Biochemist: The target is an ECF-subfamily RNA polymerase sigma-70 factor from Actinokineospora globicatena.

Target sequence: MTERQERFRWLYREHHGEVHRYVARRLARAADVDDVVAEVFTVMWRRINDVPVAPEALPWLYGVARRVLANEFRRLERRATVVDDAALDEAVESDHADDVLDRLVAIAAFATLGADDREVLRLVAWENLSSTQVAVVLGCLRTTAAMRVRRARRRLLAAMAVVDRPHDGSQRVGTKGAR

Starting minibinder: MSKKLTAKQKQALEDLFVVVIVNIDDKKAAKKVKKQFRKLFKKWAKGEATVKDVSKFVASVVKLFRDDDDDDDDRDDRKEKLVELLIQFLALLA

The two are predicted to dock like this:
Amino acid sequence: MTERQERFRWLYREHHGEVHRYVARRLARAADVDDVVAEVFTVMWRRINDVPVAPEALPWLYGVARRVLANEFRRLERRATVVDDAALDEAVESDHADDVLDRLVAIAAFATLGADDREVLRLVAWENLSSTQVAVVLGCLRTTAAMRVRRARRRLLAAMAVVDRPHDGSQRVGTKGAR
Amino acid sequence: MSKKLTAKQKQALEDLFVVVIVNIDDKKAAKKVKKQFRKLFKKWAKGEATVKDVSKFVASVVKLFRDDDDDDDDRDDRKEKLVELLIQFLALLA
Repeated sequence: MTERQERFRWLYREHHGEVHRYVARRLARAADVDDVVAEVFTVMWRRINDVPVAPEALPWLYGVARRVLANEFRRLERRATVVDDAALDEAVESDHADDVLDRLVAIAAFATLGADDREVLRLVAWENLSSTQVAVVLGCLRTTAAMRVRRARRRLLAAMAVVDRPHDGSQRVGTKGAR
Repeated sequence: MSKKLTAKQKQALEDLFVVVIVNIDDKKAAKKVKKQFRKLFKKWAKGEATVKDVSKFVASVVKLFRDDDDDDDDRDDRKEKLVELLIQFLALLA
């Protein structure tokens, strides 16, 4: 067995579970998870010499997974915009019984964040990454990653404060959601 | 017979977990909360998570925040807000 093959097998065994969980948390359809995970490790095999030593190996793999997921979402968007009347049959009835969950302060606030802000907060919470490790995922400077994490957290706190005022509706009555 | 979580309830719990974790300044406390969630997540991954399991998770986190209250600063107010959020969530699962 070559050194390349041994390194791949070790990295796969060590990190497959975490990569699978990362992808599963970000895909709506569980059926697509295994294909995305397989693509991530195909990229790792092709780029084995670019994989950093621990502890950055896993964040590097998350970076690959993030890009593979972004490509998957763009592919789905193009299909939706090009092939269209059949898409109406895909519309799943919204579960109105669960609409009450959307009104919880935390969930409502988190939903107001942009996708990038939500992702950096997920990386900290779910993937348990430091700002240095977030920088590896995003392919940016450590100080940029730290700023983006702080900014996302501040935006979340601000959003929670706005949503958390149910009895004093007089001040923000014409909220941005009114549009 | 405990009710199993719907897909939306699981997503809401996942989002709530992010909100809770990023609002804990103490890394030791955040690590403890993540440990409690790992127990719930194992059941969730098997399709066995129930409202009772979520109740146990919430109770554990609430106890953790209240037992770790040696600080009398403004951080205690934030912990109380997080506790309120967790209790509201649990009430909506009932």

All structures and binding outcomes here are computed, not measured.

What do A7R and K34R do to the binder?

Structural biologist: They raise predicted affinity, so this variant becomes the parent sequence. In helix 2, Arg34 keeps lysine's hydrogen bond to target Asn128 and adds bonds to the backbone of Val124 and Ala125. Its branched tip probably helps, since position 7 makes no steady contact either way, but neither substitution appears alone.

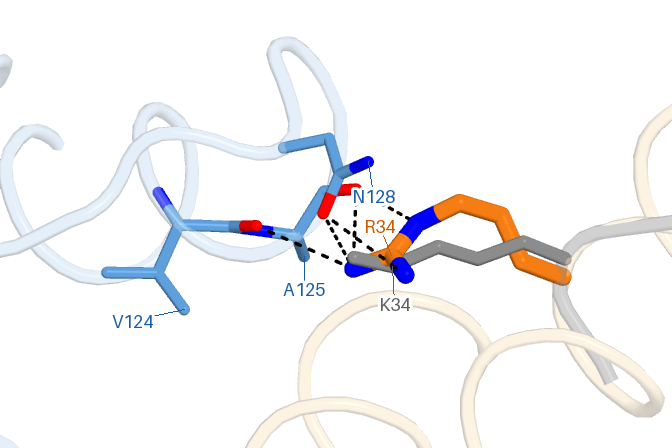
K34R beside target Val124, Ala125 and Asn128, with the old side chain gray, the new one orange and target residues blue. Only one of the repeated predictions is pictured each time, with dashes for its possible hydrogen bonds; a bond that most other predictions lack is treated as absent in the text.

Biochemist: And F17M with Q88I?

Structural biologist: Predicted affinity is lower. Binder Phe17 rests against target Ala125 and Trp126, and Gln88 against Leu104. Flexible methionine may replace the ring poorly, but the variant has no reliable pose to inspect.

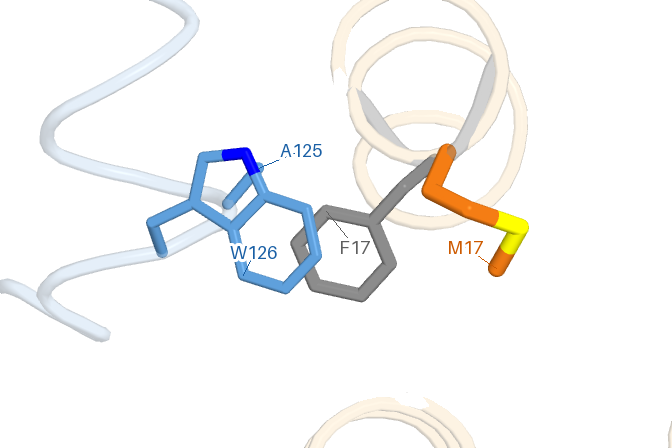
F17M near target Ala125 and Trp126.

Biochemist: What about D77E and K81L in helix 4?

Structural biologist: Predicted affinity rises, and both are kept. Position 81 trades a salt bridge with target Asp164 for packing against Met160, while 77 still has no steady partner. Nonpolar contact may be worth more here than the charge pair.

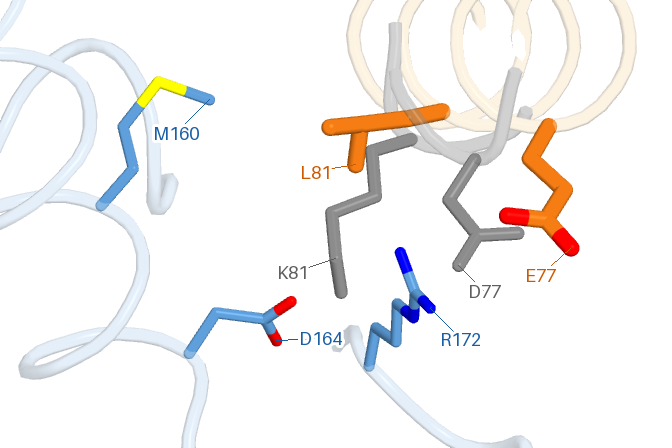
K81L and D77E with target Met160, Asp164 and Arg172.

Biochemist: How do F17G and R34M fare?

Structural biologist: Predicted affinity is far lower, and the binder's placement is uncertain. Glycine removes the ring touching target Trp126 and tends to loosen helices, while methionine cannot reproduce Arg34's hydrogen bonds. Either could be responsible.

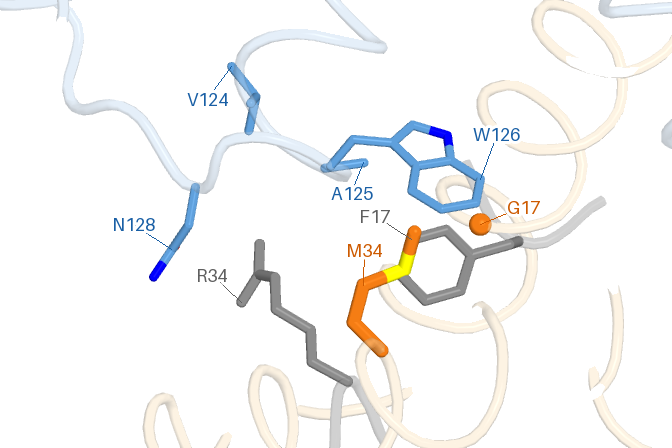
R34M and F17G laid onto the earlier pose, near target Val124, Ala125, Trp126 and Asn128.

Biochemist: L16D together with L81F?

Structural biologist: Much lower predicted affinity, with no dependable pose. Binder Leu16 only grazes target Ala106 and Ile107, but aspartate would put charge beside that nonpolar patch. Phenylalanine might also be too bulky where Leu81 meets Met160.

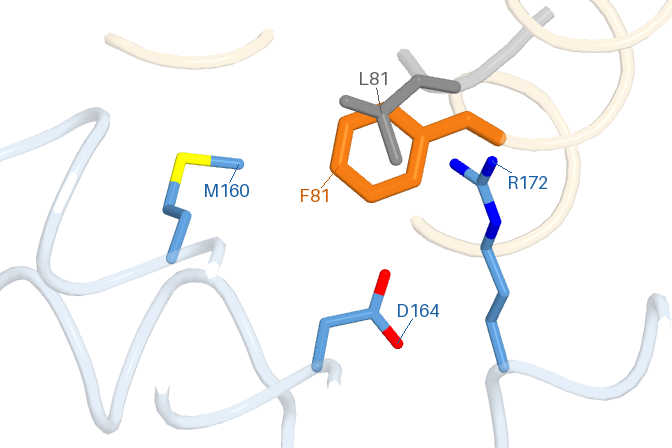
L81F laid onto the earlier pose, near target Met160, Asp164 and Arg172.

Biochemist: What happens with V18E and L85D?

Structural biologist: Predicted affinity drops sharply. Binder Val18 sits against target Phe110, Leu121 and Ala125, and Leu85 against Ala106. No convincing complex emerges, plausibly because burying carboxylates on these greasy surfaces is costly.

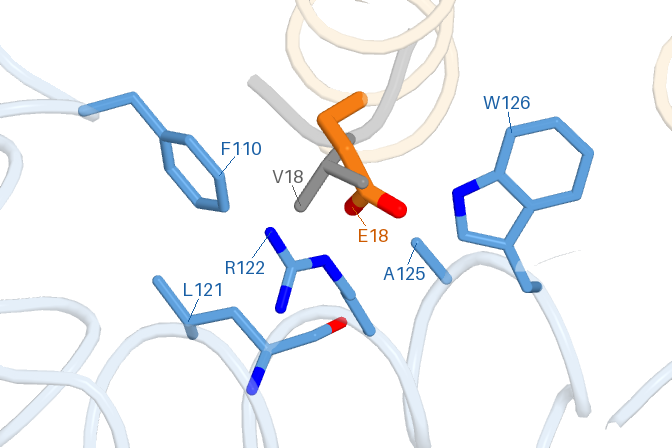
V18E laid onto the earlier pose, near target Phe110, Leu121 and Ala125.

Biochemist: And F17W with E84Q?

Structural biologist: This variant has much lower predicted affinity and no trustworthy placement. Binder Glu84 has no steady partner, so suspicion falls on fitting a larger ring against target Ala125 and Trp126, though a role for Glu84's charge remains possible.

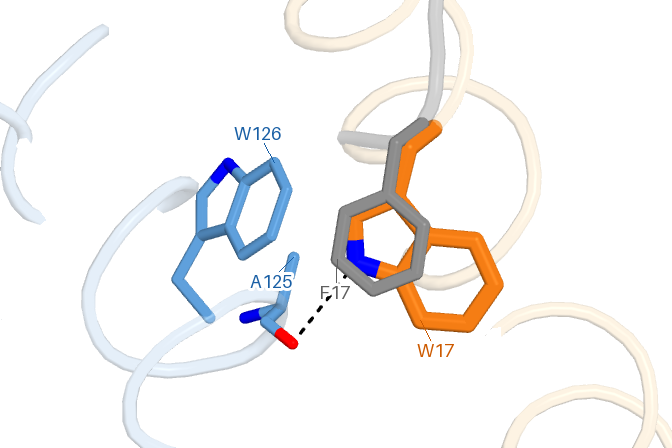
F17W near target Ala125 and Trp126.

Biochemist: How about E14R and E84V?

Structural biologist: Predicted affinity falls a long way. Binder Arg14 still touches target Trp126 and adds a hydrogen bond to Arg25's backbone. Position 84 stays out of contact, and Gln88 loses its packing on target Leu104. Positive charge near Arg25, or valine's weak helix preference, might outweigh the new bond.

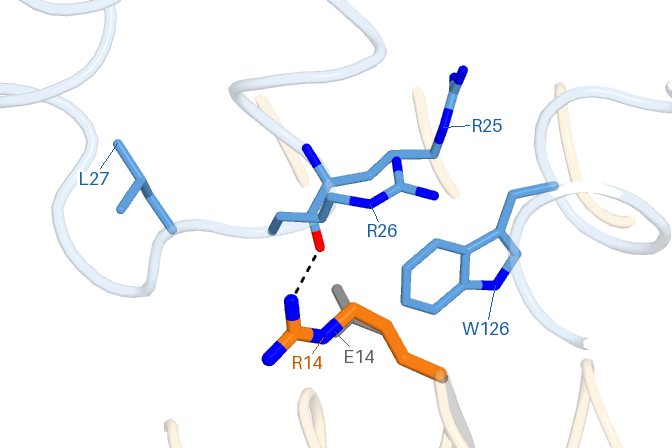
E14R near target Arg25, Arg26 and Trp126.

Biochemist: What do K8Y and V18Y give?

Structural biologist: Far lower predicted affinity, without a settled pose. Binder Lys8 lies against target Asp98 in an acidic stretch, where tyrosine would give up a complementary charge. At 18, the ring may overfill valine's space between target Phe110, Leu121 and Ala125.

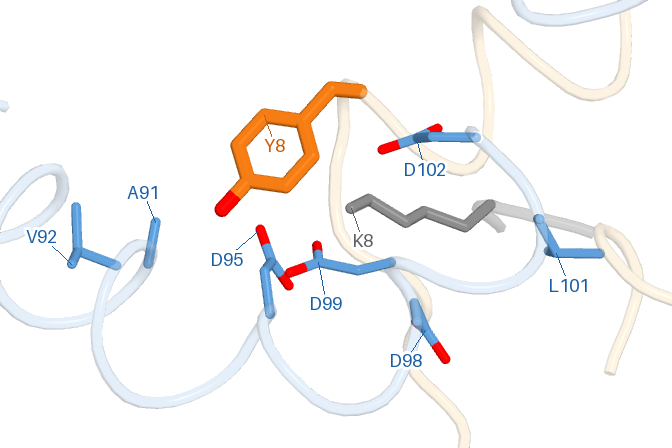
K8Y laid onto the earlier pose, near target Asp95, Asp98, Asp99 and Asp102.

Biochemist: And E14M alone?

Structural biologist: Predicted affinity is higher, and Met14 joins the parent sequence. Glutamate packs only on target Trp126, whereas methionine also packs on Arg25, and its backbone hydrogen-bonds to Trp126. A flexible, uncharged chain seems to suit the ring and arginine's aliphatic stem better than either charge.

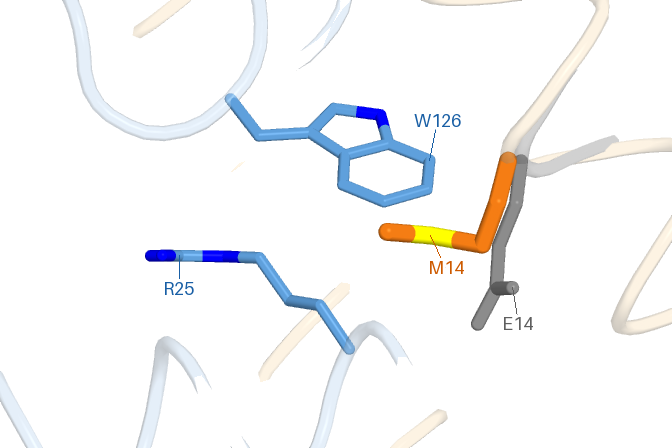
E14M beside target Arg25 and Trp126.

Biochemist: What about L16F and I21V in helix 1?

Structural biologist: They lower predicted affinity greatly. Binder Phe16 now packs on target Leu104 and Ala106, and Val21 keeps isoleucine's contact with Ala125, but Met14 loses its backbone bond to Trp126. Perhaps the helix shifts, though the contacts hardly explain so large a drop.

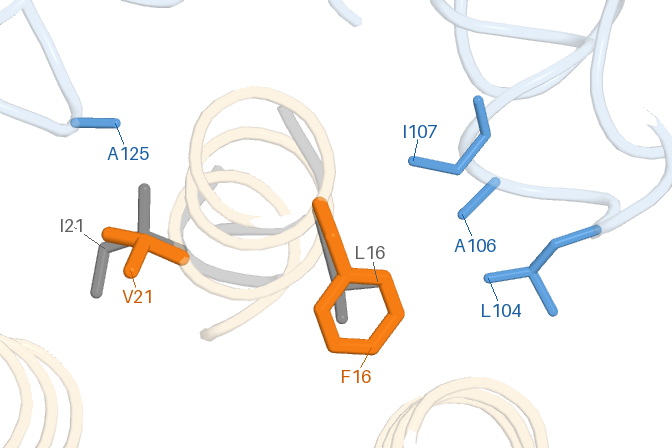
L16F and I21V with target Leu104, Ala106, Ile107 and Ala125.

Biochemist: Q88R with F89L?

Structural biologist: Predicted affinity is much lower, and the docking is unreliable. Binder Phe89 covers target Leu101 and Leu104, while Gln88 just brushes Leu104. Shrinking the ring could leave a gap, and arginine brings charge to a nonpolar spot.

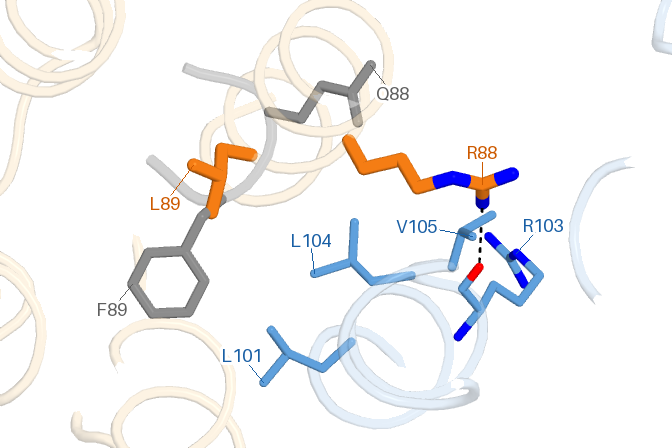
Q88R and F89L near target Leu101, Arg103 and Leu104.

Biochemist: How do N23L and F41Y compare?

Structural biologist: Predicted affinity goes up, and both carry forward. Binder Asn23 touches target Leu157, while leucine also reaches Leu156 and Met160, a good chemical match. In helix 2, Tyr41 gives up phenylalanine's contact with target Arg21 but keeps Arg25 and hydrogen-bonds to it. Binder Val22 also gains packing on target Arg153. Either substitution could contribute.

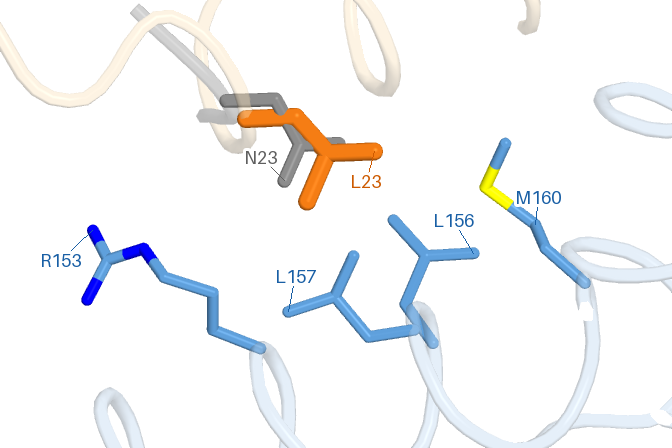
N23L beside target Arg153, Leu156, Leu157 and Met160.

Biochemist: And D15R with F89S?

Structural biologist: A steep fall in predicted affinity, with no credible pose. Binder Asp15 packs on target Phe110, where arginine changes both size and charge. Serine at 89 would probably leave target Leu101 and Leu104 uncovered.

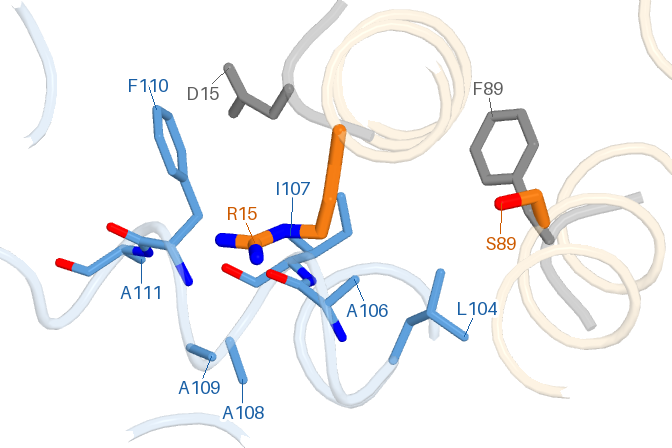
D15R and F89S laid onto the earlier pose, near target Leu104, Ile107 and Phe110.

Biochemist: What if M14E and L23N restore the starting residues?

Structural biologist: Predicted affinity is far lower. Binder Glu14 retains only its packing on target Trp126, Asn23 merely skims Arg153 and Leu157, and Tyr41 loses its bond to Arg25. Small gains elsewhere apparently cannot compensate. This supports the nonpolar pair without isolating Leu23.

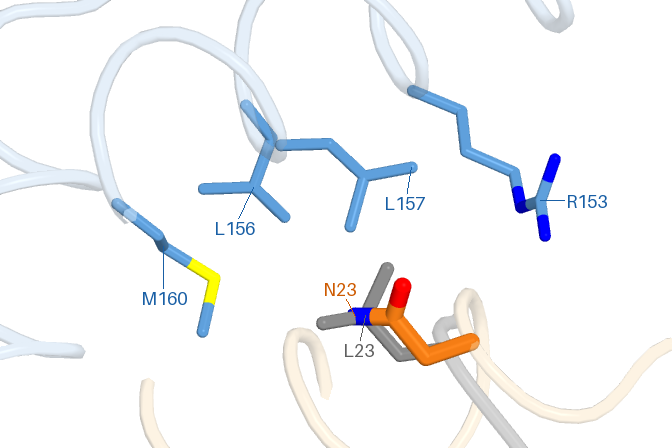
L23N beside target Arg153, Leu156, Leu157 and Met160.

Biochemist: V22Y by itself?

Structural biologist: Predicted affinity declines sharply. Binder Val22 packs on target Leu121 and Arg153, with a backbone hydrogen bond to Arg153. Tyrosine adds contact with Val124 and Leu156 and bonds to Leu121's backbone, but the Arg153 bond disappears, and binder Leu23 leaves Leu156. The ring likely pries the helices apart.

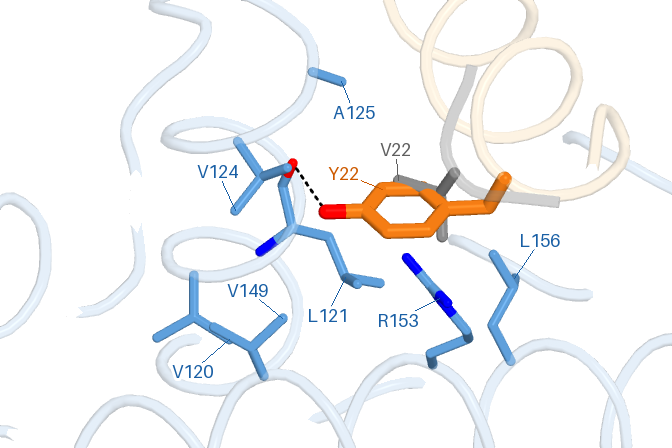
V22Y among target Leu121, Val124, Arg153 and Leu156.

Biochemist: And D70P with L92A?

Structural biologist: Predicted affinity is about the same, so the parent sequence stays. Binder loop position 70 has no steady contact before or after. Shortening Leu92 loses target Val100 and Leu101 but keeps Leu104. New packing, by binder Ala12 on target Ile107 and Leu85 on Met160, may compensate.

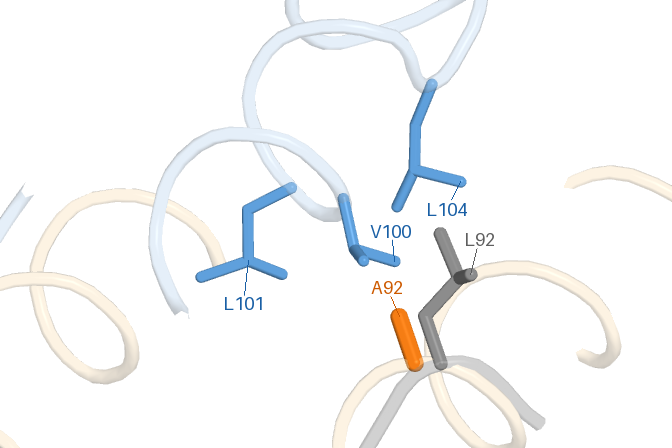
L92A near target Val100, Leu101 and Leu104.

Biochemist: Which design is best overall?

Structural biologist: The one carrying A7R, E14M, N23L, K34R, F41Y, D77E and K81L. Its predicted affinity is far higher than at the start, and its interface is modelled with confidence.

Final sequence: MSKKLTRKQKQALMDLFVVVIVLIDDKKAAKKVRKQFRKLYKKWAKGEATVKDVSKFVASVVKLFRDDDDDDDDRDERKELLVELLIQFLALLA

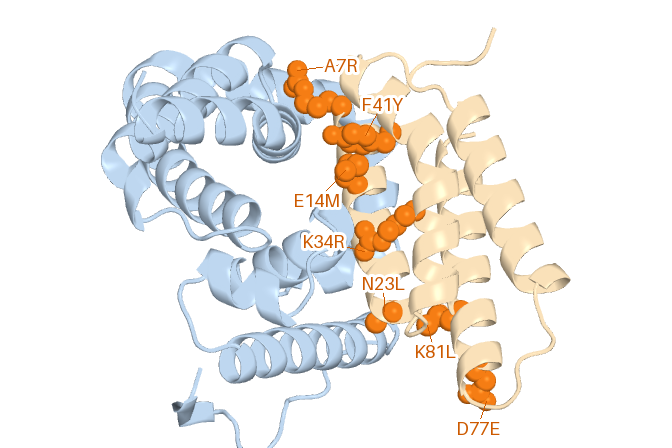
The final complex, with the target pale blue, the binder pale orange and changed side chains as orange spheres.

Biochemist: So what does this target want?

Structural biologist: The predictions favor a closely fitted, largely nonpolar helix 1. That means compact valines at binder positions 18, 19 and 22 against target Phe110, Leu121 and their neighbors, Met14 and Phe17 against Trp126, and Leu23 against Leu156, Leu157 and Met160. In helix 4, they favor Leu81, Leu85 by target Ala106 and Phe89 over Leu101 and Leu104, while 92 seems tolerant.

Around that patch, they favor polar partners: binder Lys8 forming salt bridges with target Asp99 and Asp102, Arg34 bonding to Asn128 and nearby backbone, and Tyr41 to Arg25.

They disfavor tyrosine at 22 and prefer methionine to glutamate at 14. More tentatively, since the evidence comes from paired substitutions, they argue against charge at 16, 18 or 85, bulky rings at 16 or 18, and replacing Phe17 or Phe89.